Biochemist: The target is a Ppx/GppA phosphatase domain-containing protein from an unclassified Polaromonas, possibly just one domain of it. The binder is a 92-residue minibinder.

Target: MESGLIGATVLELGGNTSAVRSGEGATPAAKEFKLGVESLVQQCLLHQPPSPIELEHAIELTEDVVMPLASQFATSPLLVLQGMGAQVISKAIQAGGLVQTTLTLDMVESLFNRLVAVSAGRPASQESLPIDKCLFASLLILREFMHHLGFTQVTLQTSRDGPT

Starting binder: MSFREYFKEKVRKFVEEIKGKNLTNQEFRERYREFSRKVLREYYRENGLDPIAYNQGLAYLIMQRYRAFKLYKELKKNPDLSEEEEYRILFQ

Structure prediction before any mutation:
């Protein structure tokens, strides 16, 4: 029986605030931060679609709040995404034809880069993902979180009944 | 010449130049940001101001950011990677 489900890290992306918790083990941790899907859109993503410079600013703002978390949370292969961000991403990938609850970091990168291409001028009609500011923000925050804290996969949880 | 072609050798050389340094993630972020902005400004200077080309260049830098970091980490583990292997990490 694997114990890897114990100690999963949970990232809850809300609208204006988000939270990270490591629910089990000898040193459980929890932290809120003042950035979420809607607040990132409001602060940075002013055009529709967002422009590349707006995305760069959003990345920098997100890094400033997530980079300090790297020293505080246990290294675990298990990341669970909850909240508005999980709902936005899950809905978008289902609309794009993907039926998955677990994404690798490479998949998250690919999804984000598809949106970045649209921001840079690829016609929106050629992209099956919804061209939606909240999707940009949700993938952006998740991408930065995974890279800086060292997660290589994430499970999307759109209800609170999962392994938190 | 496209920005992608212009950037290709420059980013490889950037990572080669810093591979022996023991950088924190924050230090890498700062060096990559300065490097990539300099390259984009140089490209604009040589090719004239074009907002569409600038946005495409910036988008490409966003897409390549973690590829450069991945190469940095691999070169710390194996300093003798071939040029072909380095390009594979950066662009595949």
């Amino acid at each position: 029986m694997e114990s890897g489900l114990i100690g999963a890290t949970v990232l809850e992306l809300g609208g204006n605030t988000s939270a990270v918790r490591s629910g089990e083990g000898a040193t459980p941790a929890a932290k809120e931060f003042k950035l979420g899907v809607e607040s990132l859109v409001q602060q940075c993503l002013l055009h529709q679609p967002p422009s590349p410079i707006e995305l760069e600013h959003a990345i920098e703002l997100t890094e400033d709040v997530v980079m300090p978390l790297a020293s505080q949370f246990a290294t675990s292969p298990l990341l669970v995404l909850q909240g508005m961000g999980a709902q936005v991403i899950s809905k978008a990938i289902q609309a794009g034809g993907l039926v998955q609850t677990t994404l690798t970091l490479d998949m998250v990168e690919s999804l984000f880069n598809r949106l970045v291409a649209v921001s840079a001028g690829r016609p929106a009609s050629q992209e099956s993902l919804p061209i939606d500011k909240c999707l940009f923000a949700s993938l952006l925050i998740l991408r930065e979180f995974m890279h800086h804290l060292g997660f290589t996969q994430v499970t999307l949880q759109t209800s609170r009944d999962g392994p938190t | 010449m496209s920005f992608r072609e212009y950037f290709k050798e420059k980013v490889r050389k950037f990572v080669e130049e810093i591979k022996g340094k023991n950088l924190t993630n924050q230090e890498f972020r700062e060096r990559y940001r300065e490097f990539s902005r300099k390259v984009l400004r140089e490209y604009y200077r040589e090719n004239g101001l074009d907002p569409i080309a600038y946005n495409q260049g910036l988008a490409y830098l966003i897409m390549q950011r973690y590829r450069a970091f991945k190469l940095y980490k691999e070169l710390k583990k194996n300093p003798d990677l071939s040029e072909e292997e380095e390009y594979r990490i950066l662009f595949q």

What is the site like?

Structural biologist: It is helical, with an acidic stretch of Glu56, Glu60, Glu63 and Asp64, nonpolar residues such as Pro52, Ile59 and Val116, and a polar group of Arg143, Glu144, His147 and His148. The binder meets it with its second and third helices. Every structure and binding outcome here is computed, not measured.

Biochemist: Take R33K, R37F and Y66F. The binder's Arg33 pairs with target Glu60, and Arg37 grazes Glu56. Its Tyr66 lies against target Arg143, Glu144 and His147, hydrogen bonding to Glu144 and His148. Better, worse or a tie?

Structural biologist: A predicted tie, so the starting design stays. Lys33 keeps the salt bridge, Phe37 rests on target Glu56, and Phe66 occupies the tyrosine's place without its hydrogen bonds. Preserving charge and ring shape may be enough.

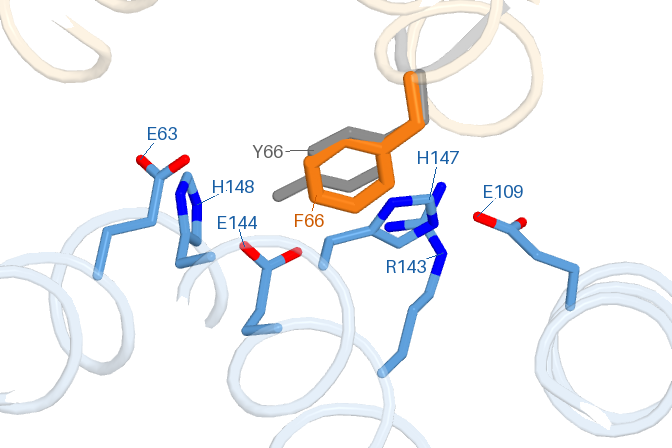
Y66F near target Arg143, Glu144, His147 and His148, with the old side chain gray, the new one orange and target residues blue. The close-ups each come from a single predicted structure, whose polar contacts are dashed; the text goes by what most predictions agree on, which may be fewer bonds.

Biochemist: What happens to binding with R33K, R65Y and Y66N? The additional position, binder Arg65, touches target Ile59 and forms a salt bridge with Glu63.

Structural biologist: Predicted binding stays put, and we keep the start. Lys33 still pairs with target Glu60, while Tyr65 hydrogen bonds to Glu63 and Asn66 to Glu144. These polar contacts may compensate for those lost.

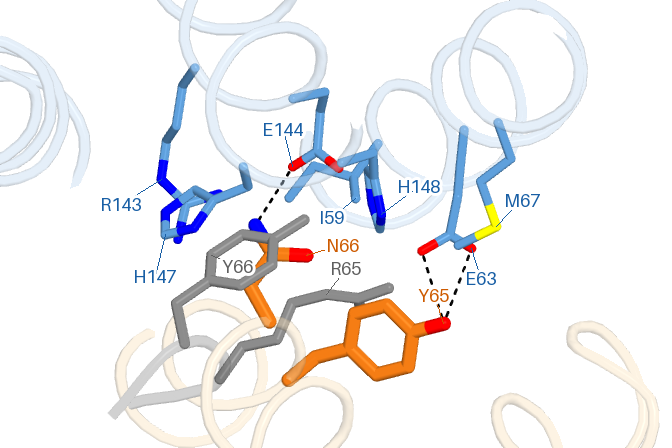
Y66N and R65Y near target Glu63, Glu144 and His147.

Biochemist: Consider R29E, I62F and Y66N. Binder Arg29 pairs with target Glu63 and Asp64 and touches Met67. Binder Ile62 nestles against target Pro52, Glu56 and Ile59, with a backbone hydrogen bond to Arg143. Does this attach better?

Structural biologist: No, it is predicted to attach far less well. Glu29 puts negative charge beside target Glu63, Phe62 lacks the bond to Arg143, and Asn66 now bonds to Glu109 and His147. Charge repulsion is a plausible cause, though no change is isolated.

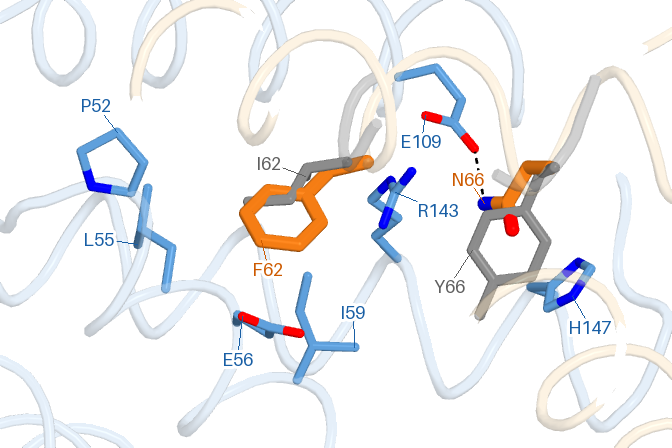
I62F and Y66N near target Pro52, Leu55, Ile59, Glu109 and His147.

Biochemist: What is the impact of L58P? Binder Leu58 sits against target Pro52 and Ile53.

Structural biologist: Predicted binding strength falls sharply. Pro58 retains only the contact with target Ile53. Proline also lacks the amide hydrogen that a helix uses for bonding, so it may distort the binder's third helix.

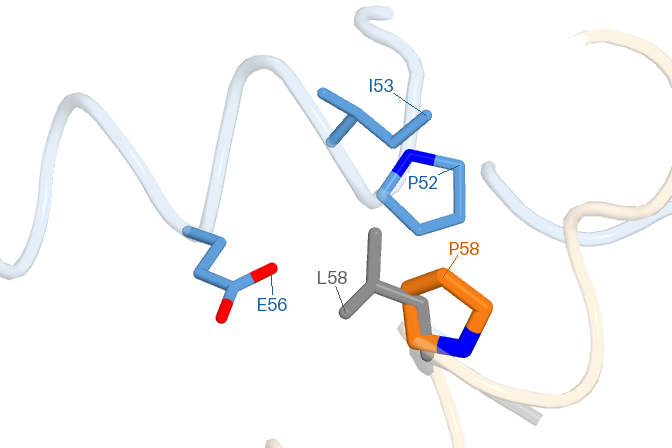
L58P near target Pro52, Ile53 and Glu56.

Biochemist: Where does Y66F alone stand against the start? It removes the hydroxyl from the tyrosine that bonds to target Glu144 and His148.

Structural biologist: Level in the prediction, so it isn't adopted. The ring still lies against target Arg143, Glu144 and His147, suggesting that the hydroxyl adds little in this design.

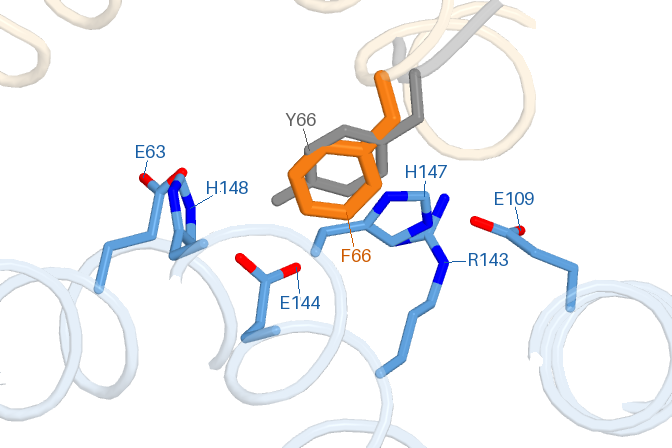
Y66F near target Arg143, Glu144, His147 and His148.

Biochemist: Is a variant with R29Q, A59G and I62A at least as good as the start? Besides Arg29 at the acidic stretch and Ile62 at the nonpolar patch, it alters binder Ala59, which brushes target Pro52, Val116 and Ala120.

Structural biologist: No, it is predicted to fall far short, and the binder shifts position. Gln29 touches target Met67 but forms no salt bridges, while Gly59 and Ala62 only skim the surface. Lost charge, lost bulk and a more flexible helix could all contribute.

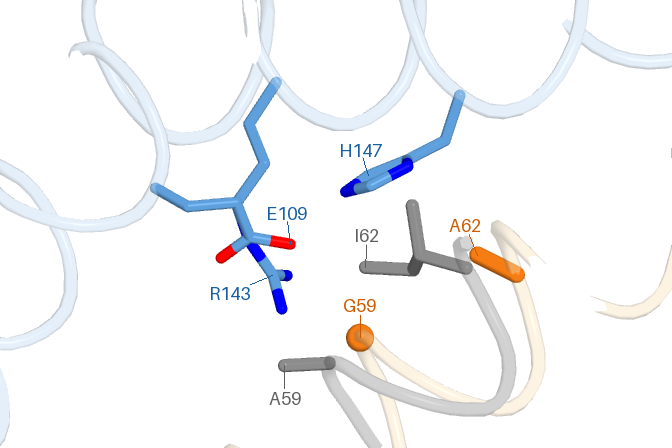
I62A and A59G near target Glu109, Arg143 and His147, with the old binder laid onto the new pose.

Biochemist: Binder Ile52 has no lasting contact with the target. Is I52Q better, worse or a tie?

Structural biologist: Better in the prediction, and it becomes the best design so far. Gln52 lightly touches target Ala120 and Gly121. An amide may suit this edge by offering a partner to exposed backbone, although such faint contact doesn't fully explain the gain.

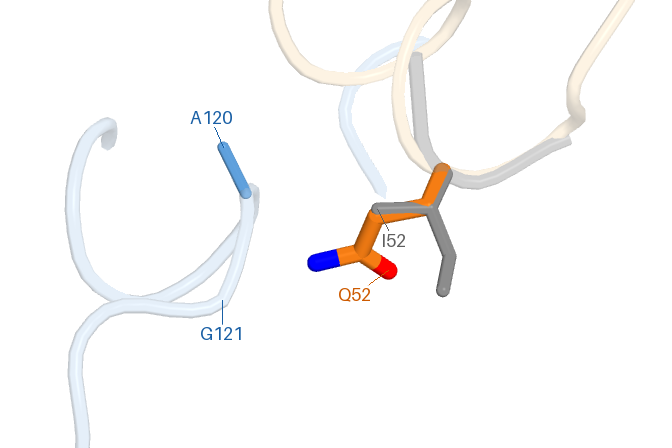
I52Q near target Ala120 and Gly121.

Biochemist: With Gln52 in place, what happens if we introduce N25D, R33K and V39A? Binder Asn25 grazes target Met67 and His148, Arg33 leans on and pairs with Glu60, and Val39 makes no regular contact.

Structural biologist: Predicted binding decreases greatly. Asp25 remains peripheral and Ala39 stays off the target. Lys33 keeps its salt bridge but fits less closely, and binder Arg29 loses its bonds to target Glu60. The smaller alanine might weaken the binder's own packing, but the cause is unresolved.

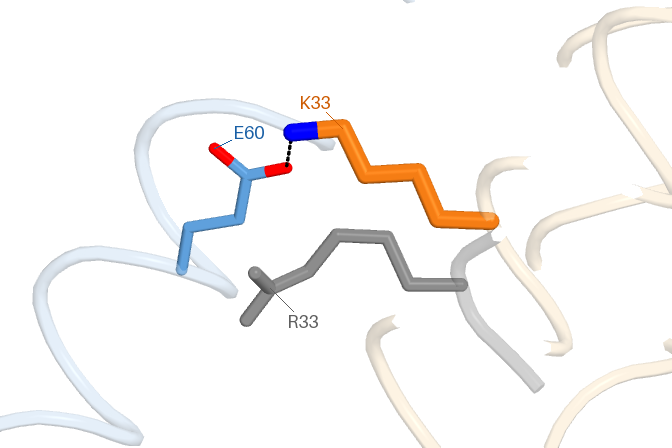
R33K beside target Glu60.

Biochemist: Does N25D alone, at that light contact with target Met67 and His148, make the binder attach better?

Structural biologist: No, it is predicted to attach about as before, so it is set aside. Asp25 still brushes target Met67, and binder Arg29 and Arg65 lose their salt bridges to Glu60 at little apparent cost. By itself, this change doesn't account for the previous drop.

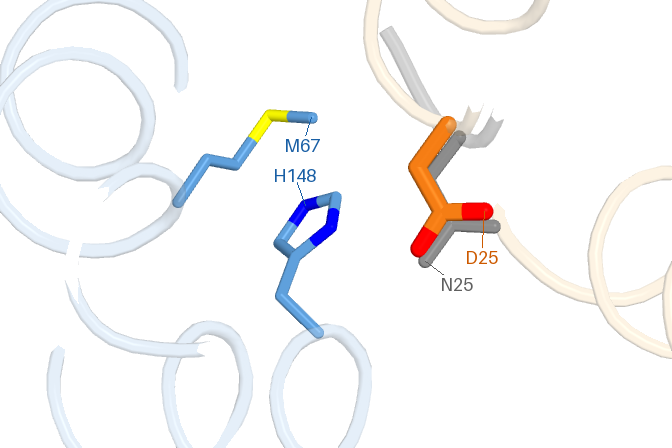
N25D near target Met67 and His148.

Biochemist: How does R65H affect binding strength? In the best design so far, Arg65 touches target Ile59 and pairs with Glu60 and Glu63.

Structural biologist: Predicted strength decreases. His65 hardly reaches target Glu63, and binder Ile62 loses touch with Leu55 and Val116. Histidine is shorter and mostly uncharged. Since tyrosine was tolerated alongside other changes, reaching Glu63 may matter as well as charge.

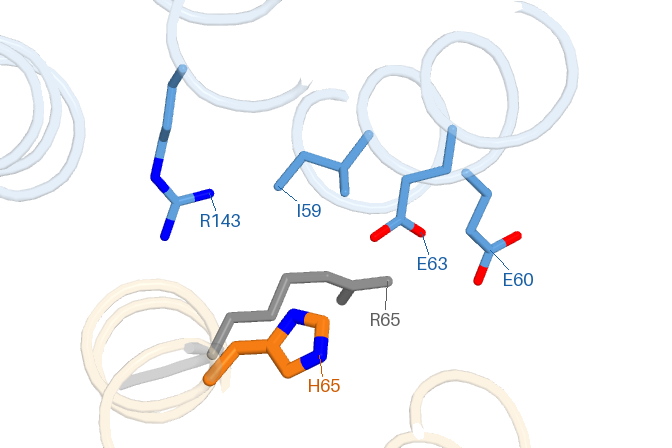
R65H near target Ile59, Glu60 and Glu63.

Biochemist: Binder Asn55 rests against target Pro52. Where does N55D stand relative to the best design so far?

Structural biologist: Level, by prediction, and it isn't kept. Asp55 makes the same contact, which probably depends more on size than on charge.

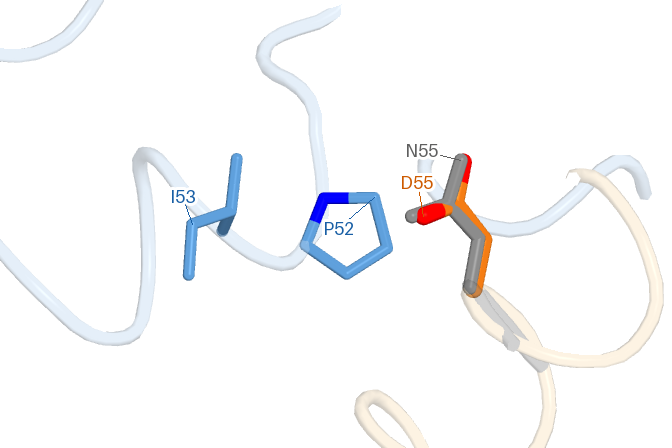
N55D near target Pro52 and Ile53.

Biochemist: Does a variant with N25D, R37F and Q64T at least match the best design so far? Binder Asn25 is peripheral, Arg37 now pairs with target Glu56, and Gln64 has no persistent contact.

Structural biologist: Yes, it is predicted to surpass it, and all three changes carry forward with Gln52. Phe37 trades the salt bridge for packing against target Glu56, Asp25 brushes Met67, and Thr64 stays off the target. The ring may usefully cover the glutamate's carbon chain, but R37F also appeared in a tie, so the credit belongs to the combination.

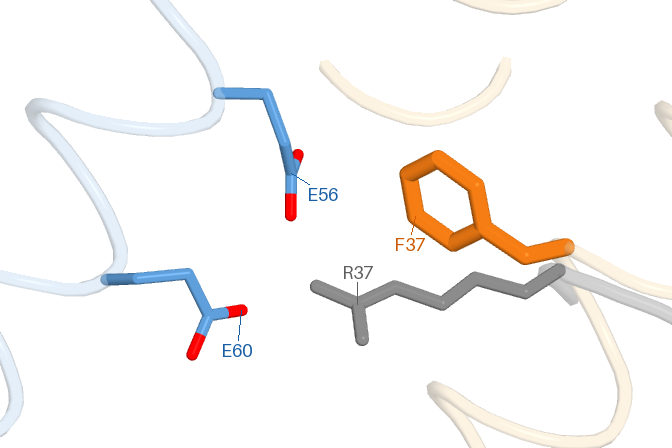
R37F near target Glu56 and Glu60.

Biochemist: Take R29S, A59V and R65K. Binder Arg29 now pairs with target Glu60, Glu63 and Asp64, and Arg65 with Glu56, Glu60 and Glu63. Ala59 skims the nonpolar patch. Better, worse or a tie?

Structural biologist: Worse, as modelled. Val59 fits more closely against target Pro52, Val116 and Ala120, but Ser29 scarcely reaches the target and Lys65 pairs only with Glu63. Binder Gln52 also loses a hydrogen bond to the backbone of target Ala120. The added packing apparently cannot offset the polar losses.

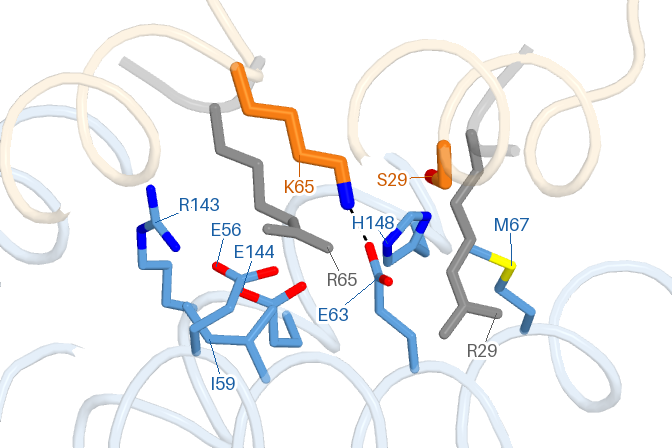
R29S and R65K near target Glu56, Glu63 and Met67.

Biochemist: What happens with Y66M? Here binder Tyr66 lies along target Arg143, Glu144 and His147 and hydrogen bonds to Glu63, Glu144 and His148.

Structural biologist: Predicted binding drops steeply. Met66 touches only target Arg143 and His147, and binder Ile62 loses contact with Leu55 and Phe112. Phenylalanine and asparagine each preserved a contact with Glu144 in earlier ties. Methionine, with neither a ring nor a strong hydrogen-bonding group, may be unable to do so.

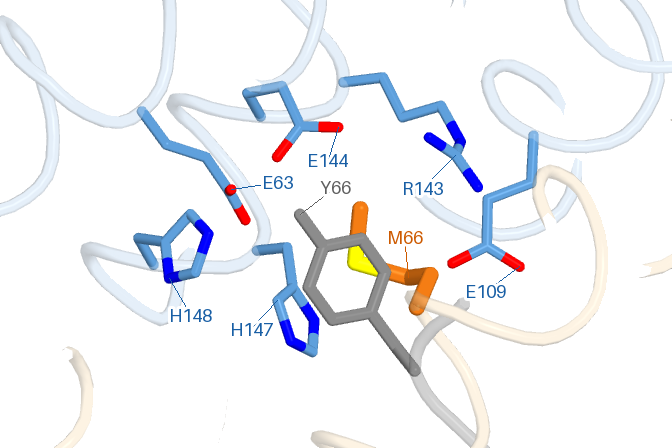
Y66M near target Arg143, Glu144, His147 and His148.

Biochemist: Does the binder attach better with R29K, N55I and I62M? Its Arg29 spans the acidic stretch, Asn55 meets target Pro52, and Ile62 contacts Pro52, Leu55, Glu56, Ile59, Phe112 and Val116.

Structural biologist: No, far less well in the prediction. Ile55 adds contact with target Ala120, but Lys29 pairs only with Asp64, and Met62 misses Glu56, Phe112 and Val116. Arginine's broad charged tip and isoleucine's branched shape may be hard to replace, though their effects can't be separated here.

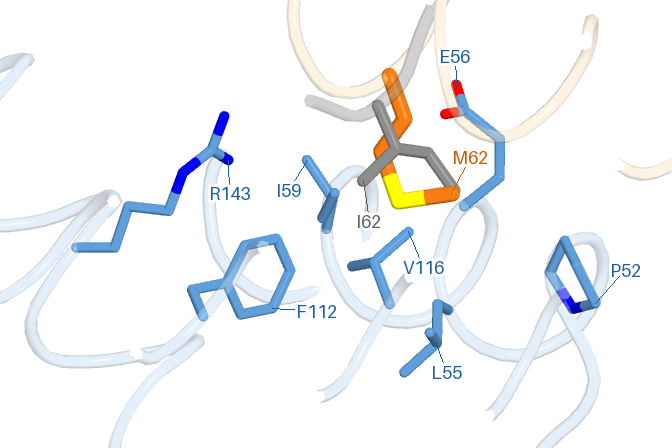
I62M near target Pro52, Leu55, Ile59, Phe112 and Val116.

Biochemist: What is the impact of E16D, A68L and E86Q? None of these binder positions regularly touches the target.

Structural biologist: Predicted strength is essentially unaffected, so they aren't adopted. The new side chains also stay clear of the target, which probably explains the tolerance.

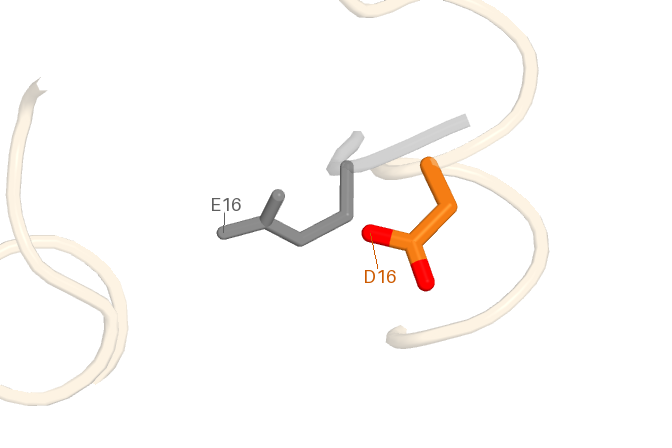
E16D, with no target residue close enough to be drawn.

Biochemist: Where does a variant with R33M, A59K and R65I stand? Binder Arg33 pairs with target Glu60, Arg65 with Glu56, Glu60 and Glu63, and Ala59 sits close to Pro52, Val116 and Ala120.

Structural biologist: Far behind in the prediction, with no reliable placement of the binder from which to read contacts. Removing positive charges opposite the acidic stretch and putting lysine beside a nonpolar patch could both hurt.

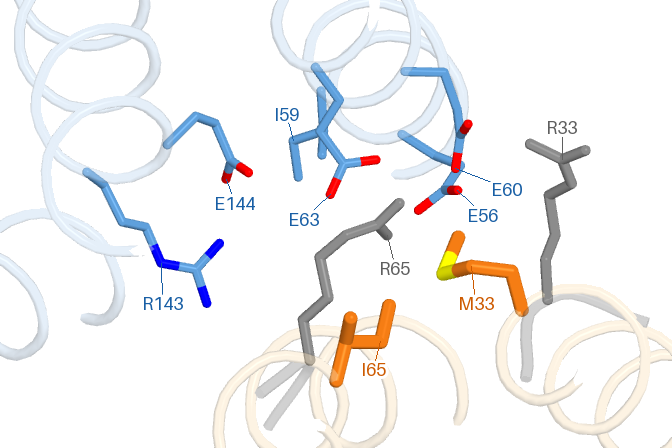
R65I and R33M near target Glu56, Glu60 and Glu63, with the variant laid onto the earlier design's pose.

Biochemist: Which design is best overall?

Structural biologist: The one with I52Q, N25D, R37F and Q64T. It is predicted to bind far better than the start, and its interface is modelled with confidence.

Final binder: MSFREYFKEKVRKFVEEIKGKNLTDQEFRERYREFSFKVLREYYRENGLDPQAYNQGLAYLIMTRYRAFKLYKELKKNPDLSEEEEYRILFQ

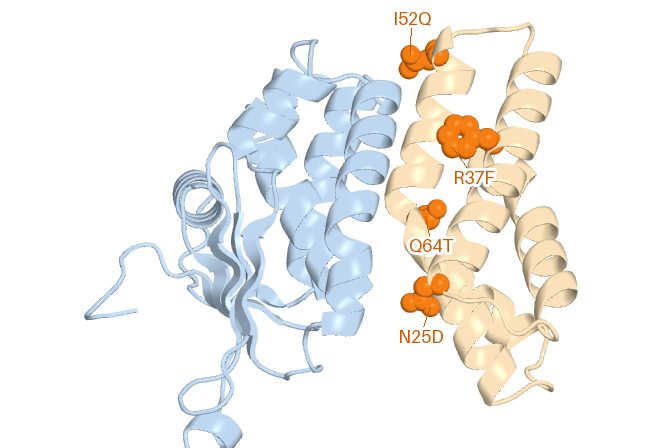
The whole final complex, with the target pale blue, the binder pale orange and side chains that differ from the start as orange spheres.

Biochemist: So what does this target want from a binder?

Structural biologist: The predictions favor arginines at binder positions 29, 33 and 65, facing the target's acidic stretch, although lysine at 33 and tyrosine at 65 are sometimes tolerated. They favor nonpolar packing from Leu58, Ile62 and Met63, with Ile62 central and Met63 against target Asn113, Val116 and Ala117. At binder position 66, an aromatic ring is the best-supported choice beside target Arg143, Glu144 and His147. At the edges, they favor binder Gln52 near the backbone of target Ala120, and Phe37 in combination with Asp25 and Thr64.

They argue against proline at binder position 58, histidine at 65 and methionine at 66. Every variant that replaces Arg29, Ala59 or Ile62 also fares worse, though always with other changes, so the predictions favor leaving those in place, and especially keeping negative charge away from position 29.